# Talking Through an Interface: A Three-Helix Minibinder on a UPF0102 Protein

## Two sequences and a site

We open with two chains. The target is UPF0102 protein SAMN04488528_102349, from Clostridium, possibly shown here as one domain of the full protein.

Target sequence: MKQHFNKSIGFYGESLACTILKSNGYKLLERNFSCKFGEIDIIALKDHILCFIEVKTRTSSKYGFPCESINYYKQKKLGRLAQFYVIKKGLTNHFLRFDALEIFLNSIDNNYDFNLIENAIYF

The binder is a 65-residue minibinder built from three helices.

Starting binder sequence: QNNLKNFKEVVVEFGESIYREYKEEEDVKPELKRLKKYLDEYREGKVDINKVRKALLEVFDKVYQ

Here is the predicted structure of the unmutated complex.
Amino acid sequence: MKQHFNKSIGFYGESLACTILKSNGYKLLERNFSCKFGEIDIIALKDHILCFIEVKTRTSSKYGFPCESINYYKQKKLGRLAQFYVIKKGLTNHFLRFDALEIFLNSIDNNYDFNLIENAIYF
Amino acid sequence: QNNLKNFKEVVVEFGESIYREYKEEEDVKPELKRLKKYLDEYREGKVDINKVRKALLEVFDKVYQ
């Protein structure tokens, strides 16, 4: 029982992320987008801003620390991915933003908490 | 807060980068020649940015197919 919970945490976290984002005004465009330049968990629109969203799911309890900075190398890859997406979709008049969504799963009572960090990476 | 450069600048900069990265790839050689041609013509004011974008997407279609 608890072993199945651990094996499914990533899948559950991604599904829950979609629910959380929709409830917070995001219109989802892509899930698990991948190309030669990297991967991103979710691409969505909010208030005409094109958002590229990384999802982290945690089972340690956490009072979490704020989402840690994504390192320089990963920031460069995410920038290239965003350029590719914008060009592929012809999205000429959107501001771009990188967001992070942390989900804290409480394994005891199946509740969750989350921390949605807008503009978590600056170009 | 503008996290996106001018769309035209993005297309040109990315197109140049893709041309350099894939110039040795036989499978996309015709598409790369078109991309380079339209990059040059765009800089000369002879075509609009959509010509460059379409040529760049043709390279992507071959690379990801």

Every structure and every outcome here is computed; nothing has been measured.

The target's site centers on a helix carrying Arg80, Gln83, Phe84, Ile87 and Lys88. On one side lie Cys35, Lys36 and Phe37; on the other, the loop from Gly90 to Phe95. It is a greasy surface with positive charge around it.

The binder covers it with helices 1 and 3. In the starting model, binder Phe14 sits in the middle, against Phe37, Arg80, Gln83, Phe84 and Ile87. Ser17 and Glu21 reach Arg80, Arg53 holds the backbone at Ile87 and Lys88, and Leu56, Leu57 and Phe60 line helix 3.

## Helix 3's edge, helix 1's center and the binder's first residue

Our first variant carries R53V, on helix 3. It is predicted to be neutral, so the starting design remains the current lead. Arg53's side chain hydrogen-bonds to the target backbone at Ile87 and Lys88; Val53 only grazes Ile87. Valine has no polar group to replace that bond, yet the prediction hardly moves. A new contact from binder Lys5 to the backbone of target Phe123 may compensate.

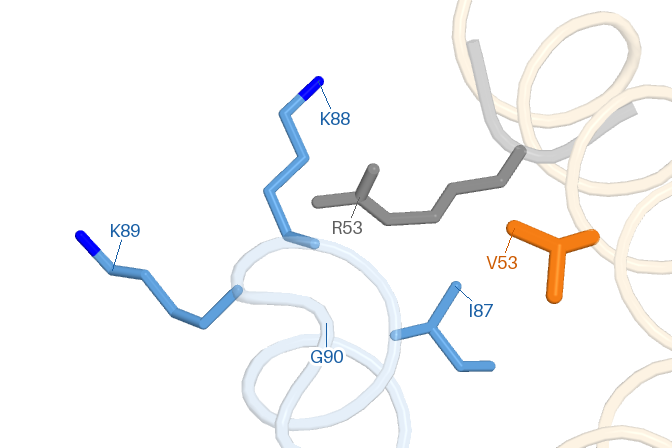
R53V on the binder, with the old side chain in gray, the new one in orange and target residues Ile87, Lys88, Lys89 and Gly90 in blue. The close-ups each come from a single predicted structure, whose polar contacts are dashed; the text follows the consensus of the predictions, so the two can differ.

The next variant combines F14L, S17T and L57F. It is disfavored by the calculation, and the lead stays put. Before the change, Phe14 fills the center, Ser17 hydrogen-bonds to Arg80 and Leu57 lies against Lys88. Afterwards the model offers no interface reliable enough to read. Leucine is smaller than phenylalanine and lacks its ring, which may matter at the center, but three mutations arrive together and the blame can't be divided.

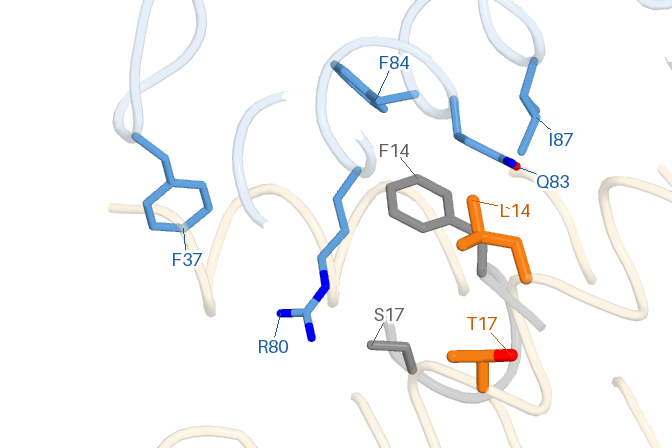
F14L and S17T on the binder, beside target residues Phe37, Arg80, Gln83, Phe84 and Ile87.

Now Q1N, in the loop before helix 1. The model calls it neutral, and we don't carry it forward. Gln1 has no steady partner on the target, and Asn1 makes only a glancing contact with Tyr122. One small polar side chain replaces another at the fringe, so little change is unsurprising.

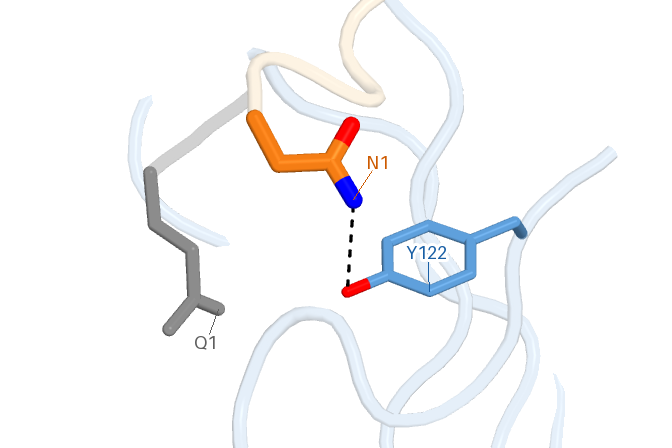
Q1N on the binder, near target residue Tyr122, with the old binder laid onto the new pose.

## The Lys36 side and the Arg80 side

Back on helix 3, we try F60Y. This variant is more likely to bind, by the model, and becomes the current lead. Phe60 rests on target Phe84. Tyr60 keeps that contact, adds Lys36 and Phe37, and hydrogen-bonds to the backbone of Lys36. The likely reason is that tyrosine keeps the aromatic ring and adds a hydroxyl that can hydrogen-bond.

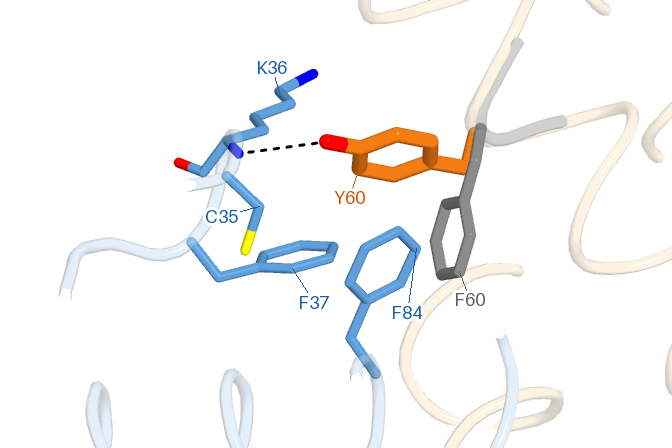
F60Y on the binder, with target residues Cys35, Lys36, Phe37 and Phe84, and the old binder laid onto the new pose.

On that lead, the next variant brings F14L, E21D and L57A. The prediction is a large loss, and all three are dropped. Phe14 had its five central partners, Glu21 a salt bridge with Arg80, and Leu57 a contact with Ile87. The new interface can't be modelled with confidence. Two of the mutations shrink greasy side chains, a plausible source of trouble, though this variant cannot say which one matters.

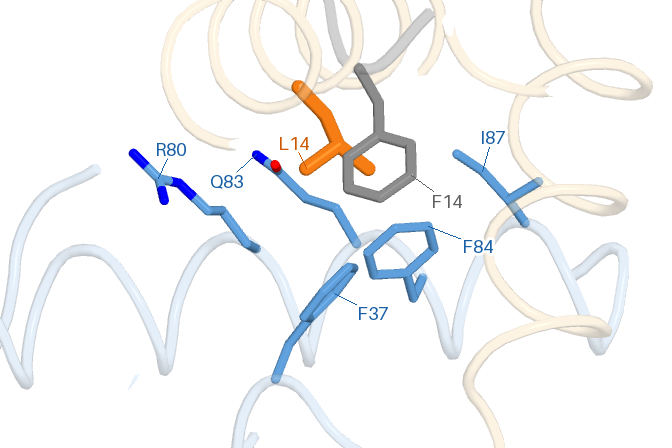
F14L on the binder, with target residues Phe37, Arg80, Gln83, Phe84 and Ile87.

Another group follows: S17E, L32A and V63A. It is predicted to be neutral overall, and the lead is unchanged. Ser17's hydrogen bond to Arg80 gives way to loose contact between Glu17 and both Arg80 and Gln83. Val63 loses its place against Lys36 on becoming alanine, while residue 32, on helix 2, has no steady target contact either way. Glutamate's negative charge suits Arg80 in principle, but the model shows no firm pairing here.

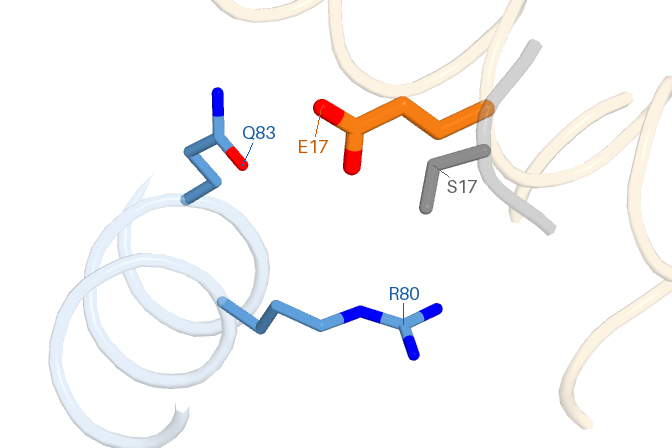
S17E on the binder, with target residues Arg80 and Gln83.

## The Ile87 patch and the start of helix 1

L56I is a subtle swap on helix 3. It comes out ahead in the prediction, so Ile56 joins Tyr60 in the current lead. Leu56 lies against target Ile87, and Ile56 does the same. The two side chains are equally greasy and differ only in shape; the contacts don't explain the gain.

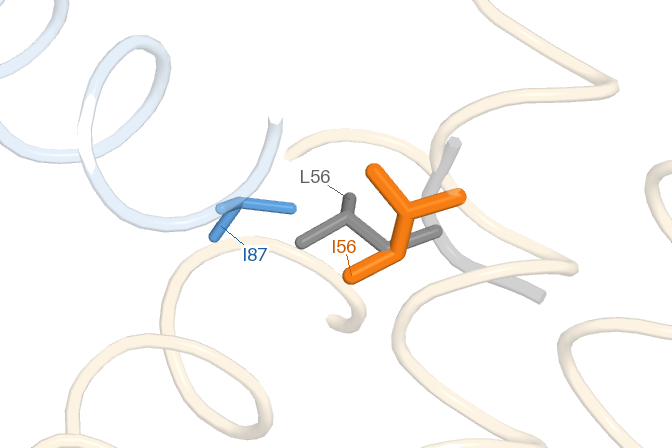
L56I on the binder, facing target residue Ile87.

At the binder's beginning, we change three residues at once: Q1E, L4Y and F7L. The variant falls far behind in the prediction, and none is kept. Leu4 had covered Phe95, and Phe7 had reached Val86, Gly90, Leu91 and Thr92; Gln1 merely brushed Tyr122. No trustworthy pose emerges to replace them. Losing Phe7's ring may weaken the hold on the loop, but the mutations aren't separated.

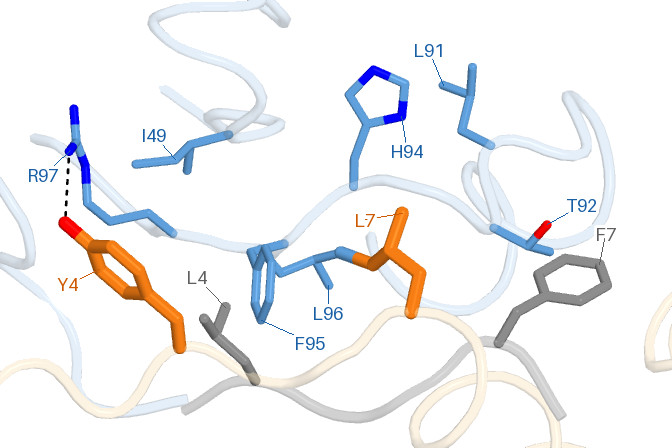
L4Y and F7L on the binder, with target residues Ile49, Leu91, Thr92, His94, Phe95, Leu96 and Arg97.

L57A now stands alone. It is strongly disfavored by the calculation, and the lead keeps Leu57. That leucine covers Ile87 and Lys88; with alanine, the model loses confidence in the whole interface. Alanine is probably too small to fill the space, and here no other mutation shares the blame.

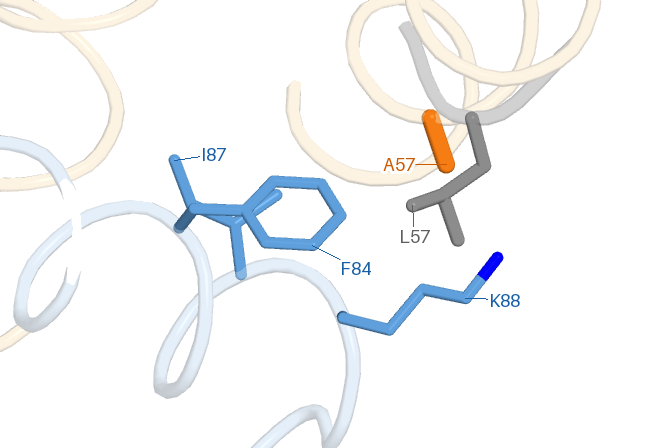
L57A on the binder, with target residues Phe84, Ile87 and Lys88.

## Around Arg80, and out to both ends

The next variant combines N6L, S17Y and Y22L, all on helix 1. It is favored by the calculation, and all three enter the current lead. Leu6 gains contact with Asn93. Tyr17 gives up serine's hydrogen bond to Arg80 but covers both Arg80 and Phe37. Residue 22 has no steady partner before or after. The gain comes despite losing Glu21's salt bridge with Arg80; Tyr17's larger aromatic surface may help, though the group shares the credit.

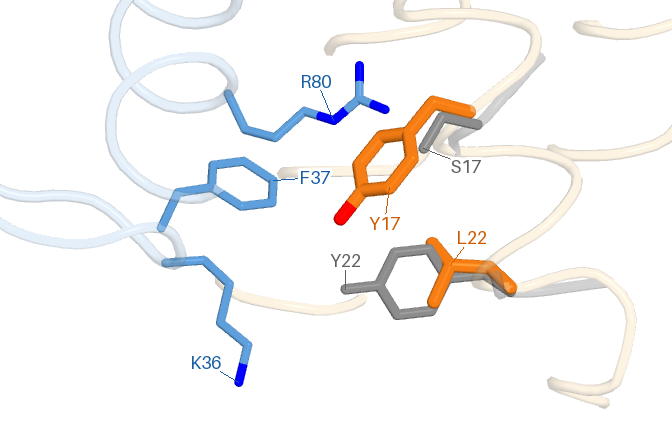
S17Y and Y22L on the binder, with target residues Lys36, Phe37 and Arg80.

We then test N3R, V10A and R53Q together. This variant is less likely to bind, by the model, and the lead stands. Asn3 loses a backbone-to-backbone hydrogen bond with Leu96, and Arg3 finds no steady contact. Ala10 only skims Gln83 and Ile87, where Val10 had covered them and Val86. Gln53 keeps the bond to Ile87's backbone but not Lys88's. Alanine's small size fits the thinner contact at position 10, but the loss belongs to the set.

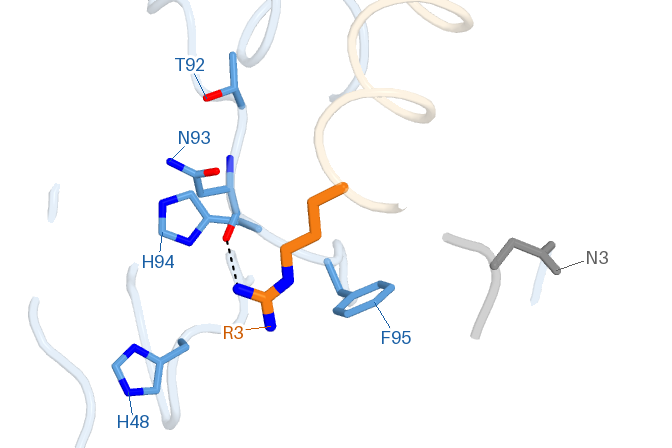
N3R on the binder, with target residues His48, Thr92, Asn93, His94 and Phe95, and the old binder laid onto the new pose.

Q1Y, E13W and Y60M come next, as one variant. The result is a large predicted loss, and the lead doesn't move. Gln1 had only grazed Asn119, but Glu13 hydrogen-bonded to Gln83 and Tyr60 held Lys36, Phe37 and Phe84. The modelled interface is now too uncertain to interpret. Methionine lacks tyrosine's hydroxyl and ring, a possible contributor among three.

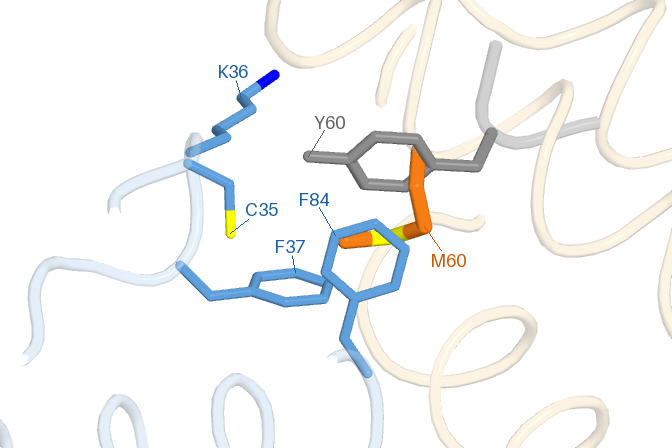
Y60M on the binder, with target residues Cys35, Lys36, Phe37 and Phe84.

Y17E asks a clean question: aromatic or acidic beside Arg80? The variant comes out behind in the prediction, so Tyr17 stays. Glu17 does form a salt bridge with Arg80, and Glu21 recovers its own, while Ile18 touches Phe37. What goes is Tyr17's cover over Phe37 and Arg80. The model seems to value that aromatic surface above the added charge pairing.

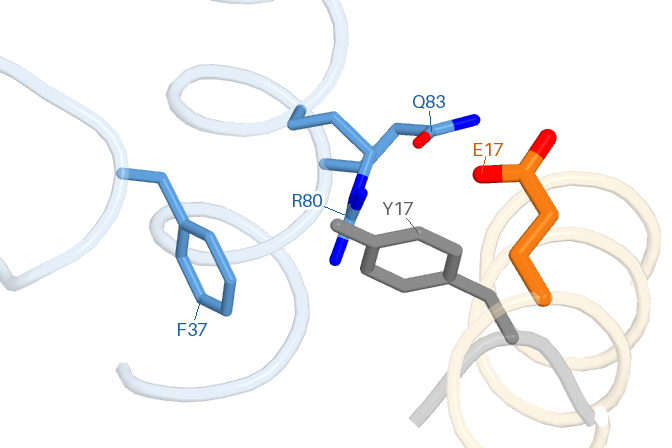
Y17E on the binder, with target residues Phe37, Arg80 and Gln83.

## The aromatic center and its charged border

Y60R is a single mutation on helix 3. It is predicted to be strongly deleterious, and Tyr60 remains. Tyrosine's contacts with Lys36, Phe37 and Phe84 have no dependable replacement in the model. Arginine brings positive charge toward Lys36, which probably repels it.

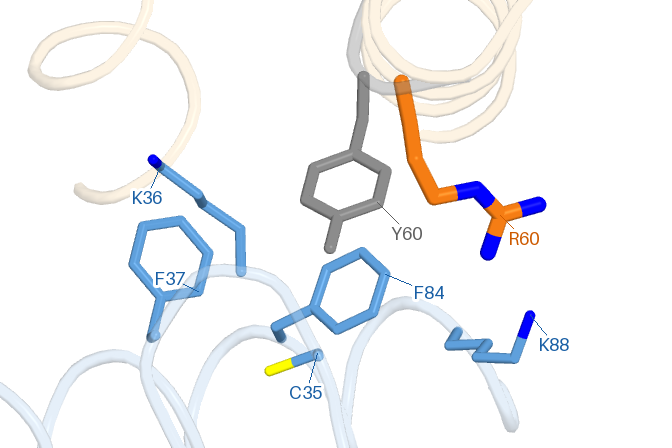
Y60R on the binder, with target residues Cys35, Lys36, Phe37, Phe84 and Lys88, and the variant laid onto the earlier design's pose.

F14L returns, this time by itself. The calculation gives a large loss, and Phe14 stays. Leu14 still touches Gln83, Phe84 and Ile87 but loses Phe37. Elsewhere, Phe7 lets go of Leu91 and Ile56 of Ile87, while Val11 picks up Ile87. Leucine's smaller, ringless side chain probably fills the center less well.

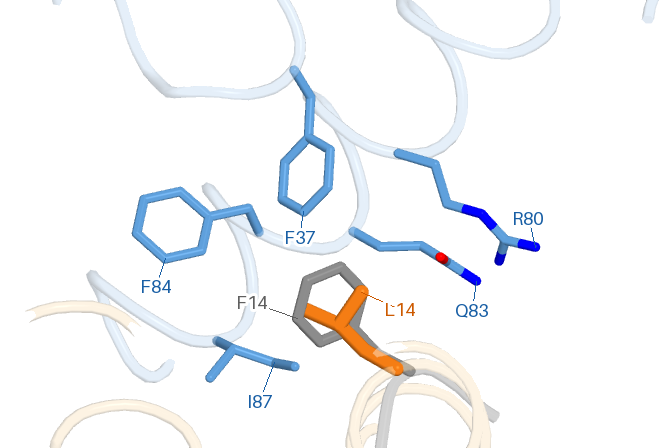
F14L on the binder, with target residues Phe37, Arg80, Gln83, Phe84 and Ile87.

One more helix 1 group: V10I, E13D and R20E. It brings a predicted gain, and all three are carried forward. Ile10 keeps Val10's contacts with Gln83, Val86 and Ile87. Asp13 keeps the hydrogen bond to Gln83 and adds a salt bridge with Arg80. Arg20 had placed like charge near Arg80; Glu20 has no steady contact. Better charge balance around Arg80 is a reasonable explanation, with the credit shared.

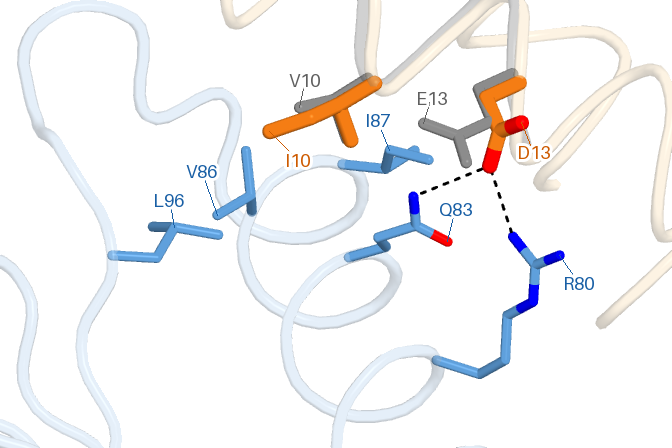
V10I and E13D on the binder, with target residues Arg80, Gln83, Val86, Ile87 and Leu96.

## The whole interface

That last variant is the overall best, and it is predicted to be far ahead of the starting design. It carries N6L, V10I, E13D, S17Y, R20E, Y22L, L56I and F60Y.

Final binder sequence: QNNLKLFKEIVVDFGEYIYEELKEEEDVKPELKRLKKYLDEYREGKVDINKVRKAILEVYDKVYQ

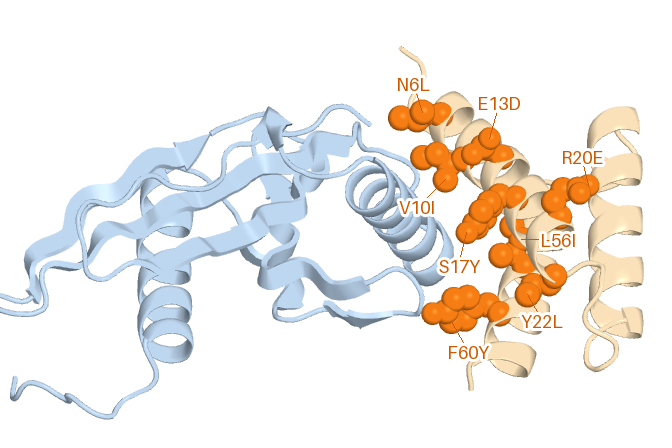
The whole final complex, with the target in pale blue, the binder in pale orange and the side chains that differ from the start as orange spheres.

What does this target want from a binder? The predictions favor a greasy, partly aromatic face on helices 1 and 3. Position 14 wants phenylalanine: leucine alone costs a lot. Position 57 needs more bulk than alanine, and leucine serves; phenylalanine there was tried only within a losing group. Position 60 wants tyrosine, which beats phenylalanine, while arginine fares badly. Position 56 prefers isoleucine to leucine, for reasons the contacts don't reveal.

Near Arg80, tyrosine at position 17 is favored over glutamate, so a salt bridge is no automatic improvement. Aspartate at 13 and isoleucine at 10 look suitable, but their support comes from a group. Arg53's backbone hydrogen bonds look useful, yet valine there is predicted to be neutral. Position 1 tolerates asparagine.

The things to avoid, then, are shrinking the central greasy residues and bringing positive charge up to Lys36. Changes at positions 3, 4 and 7 call for caution, since they were tested only in groups that lost.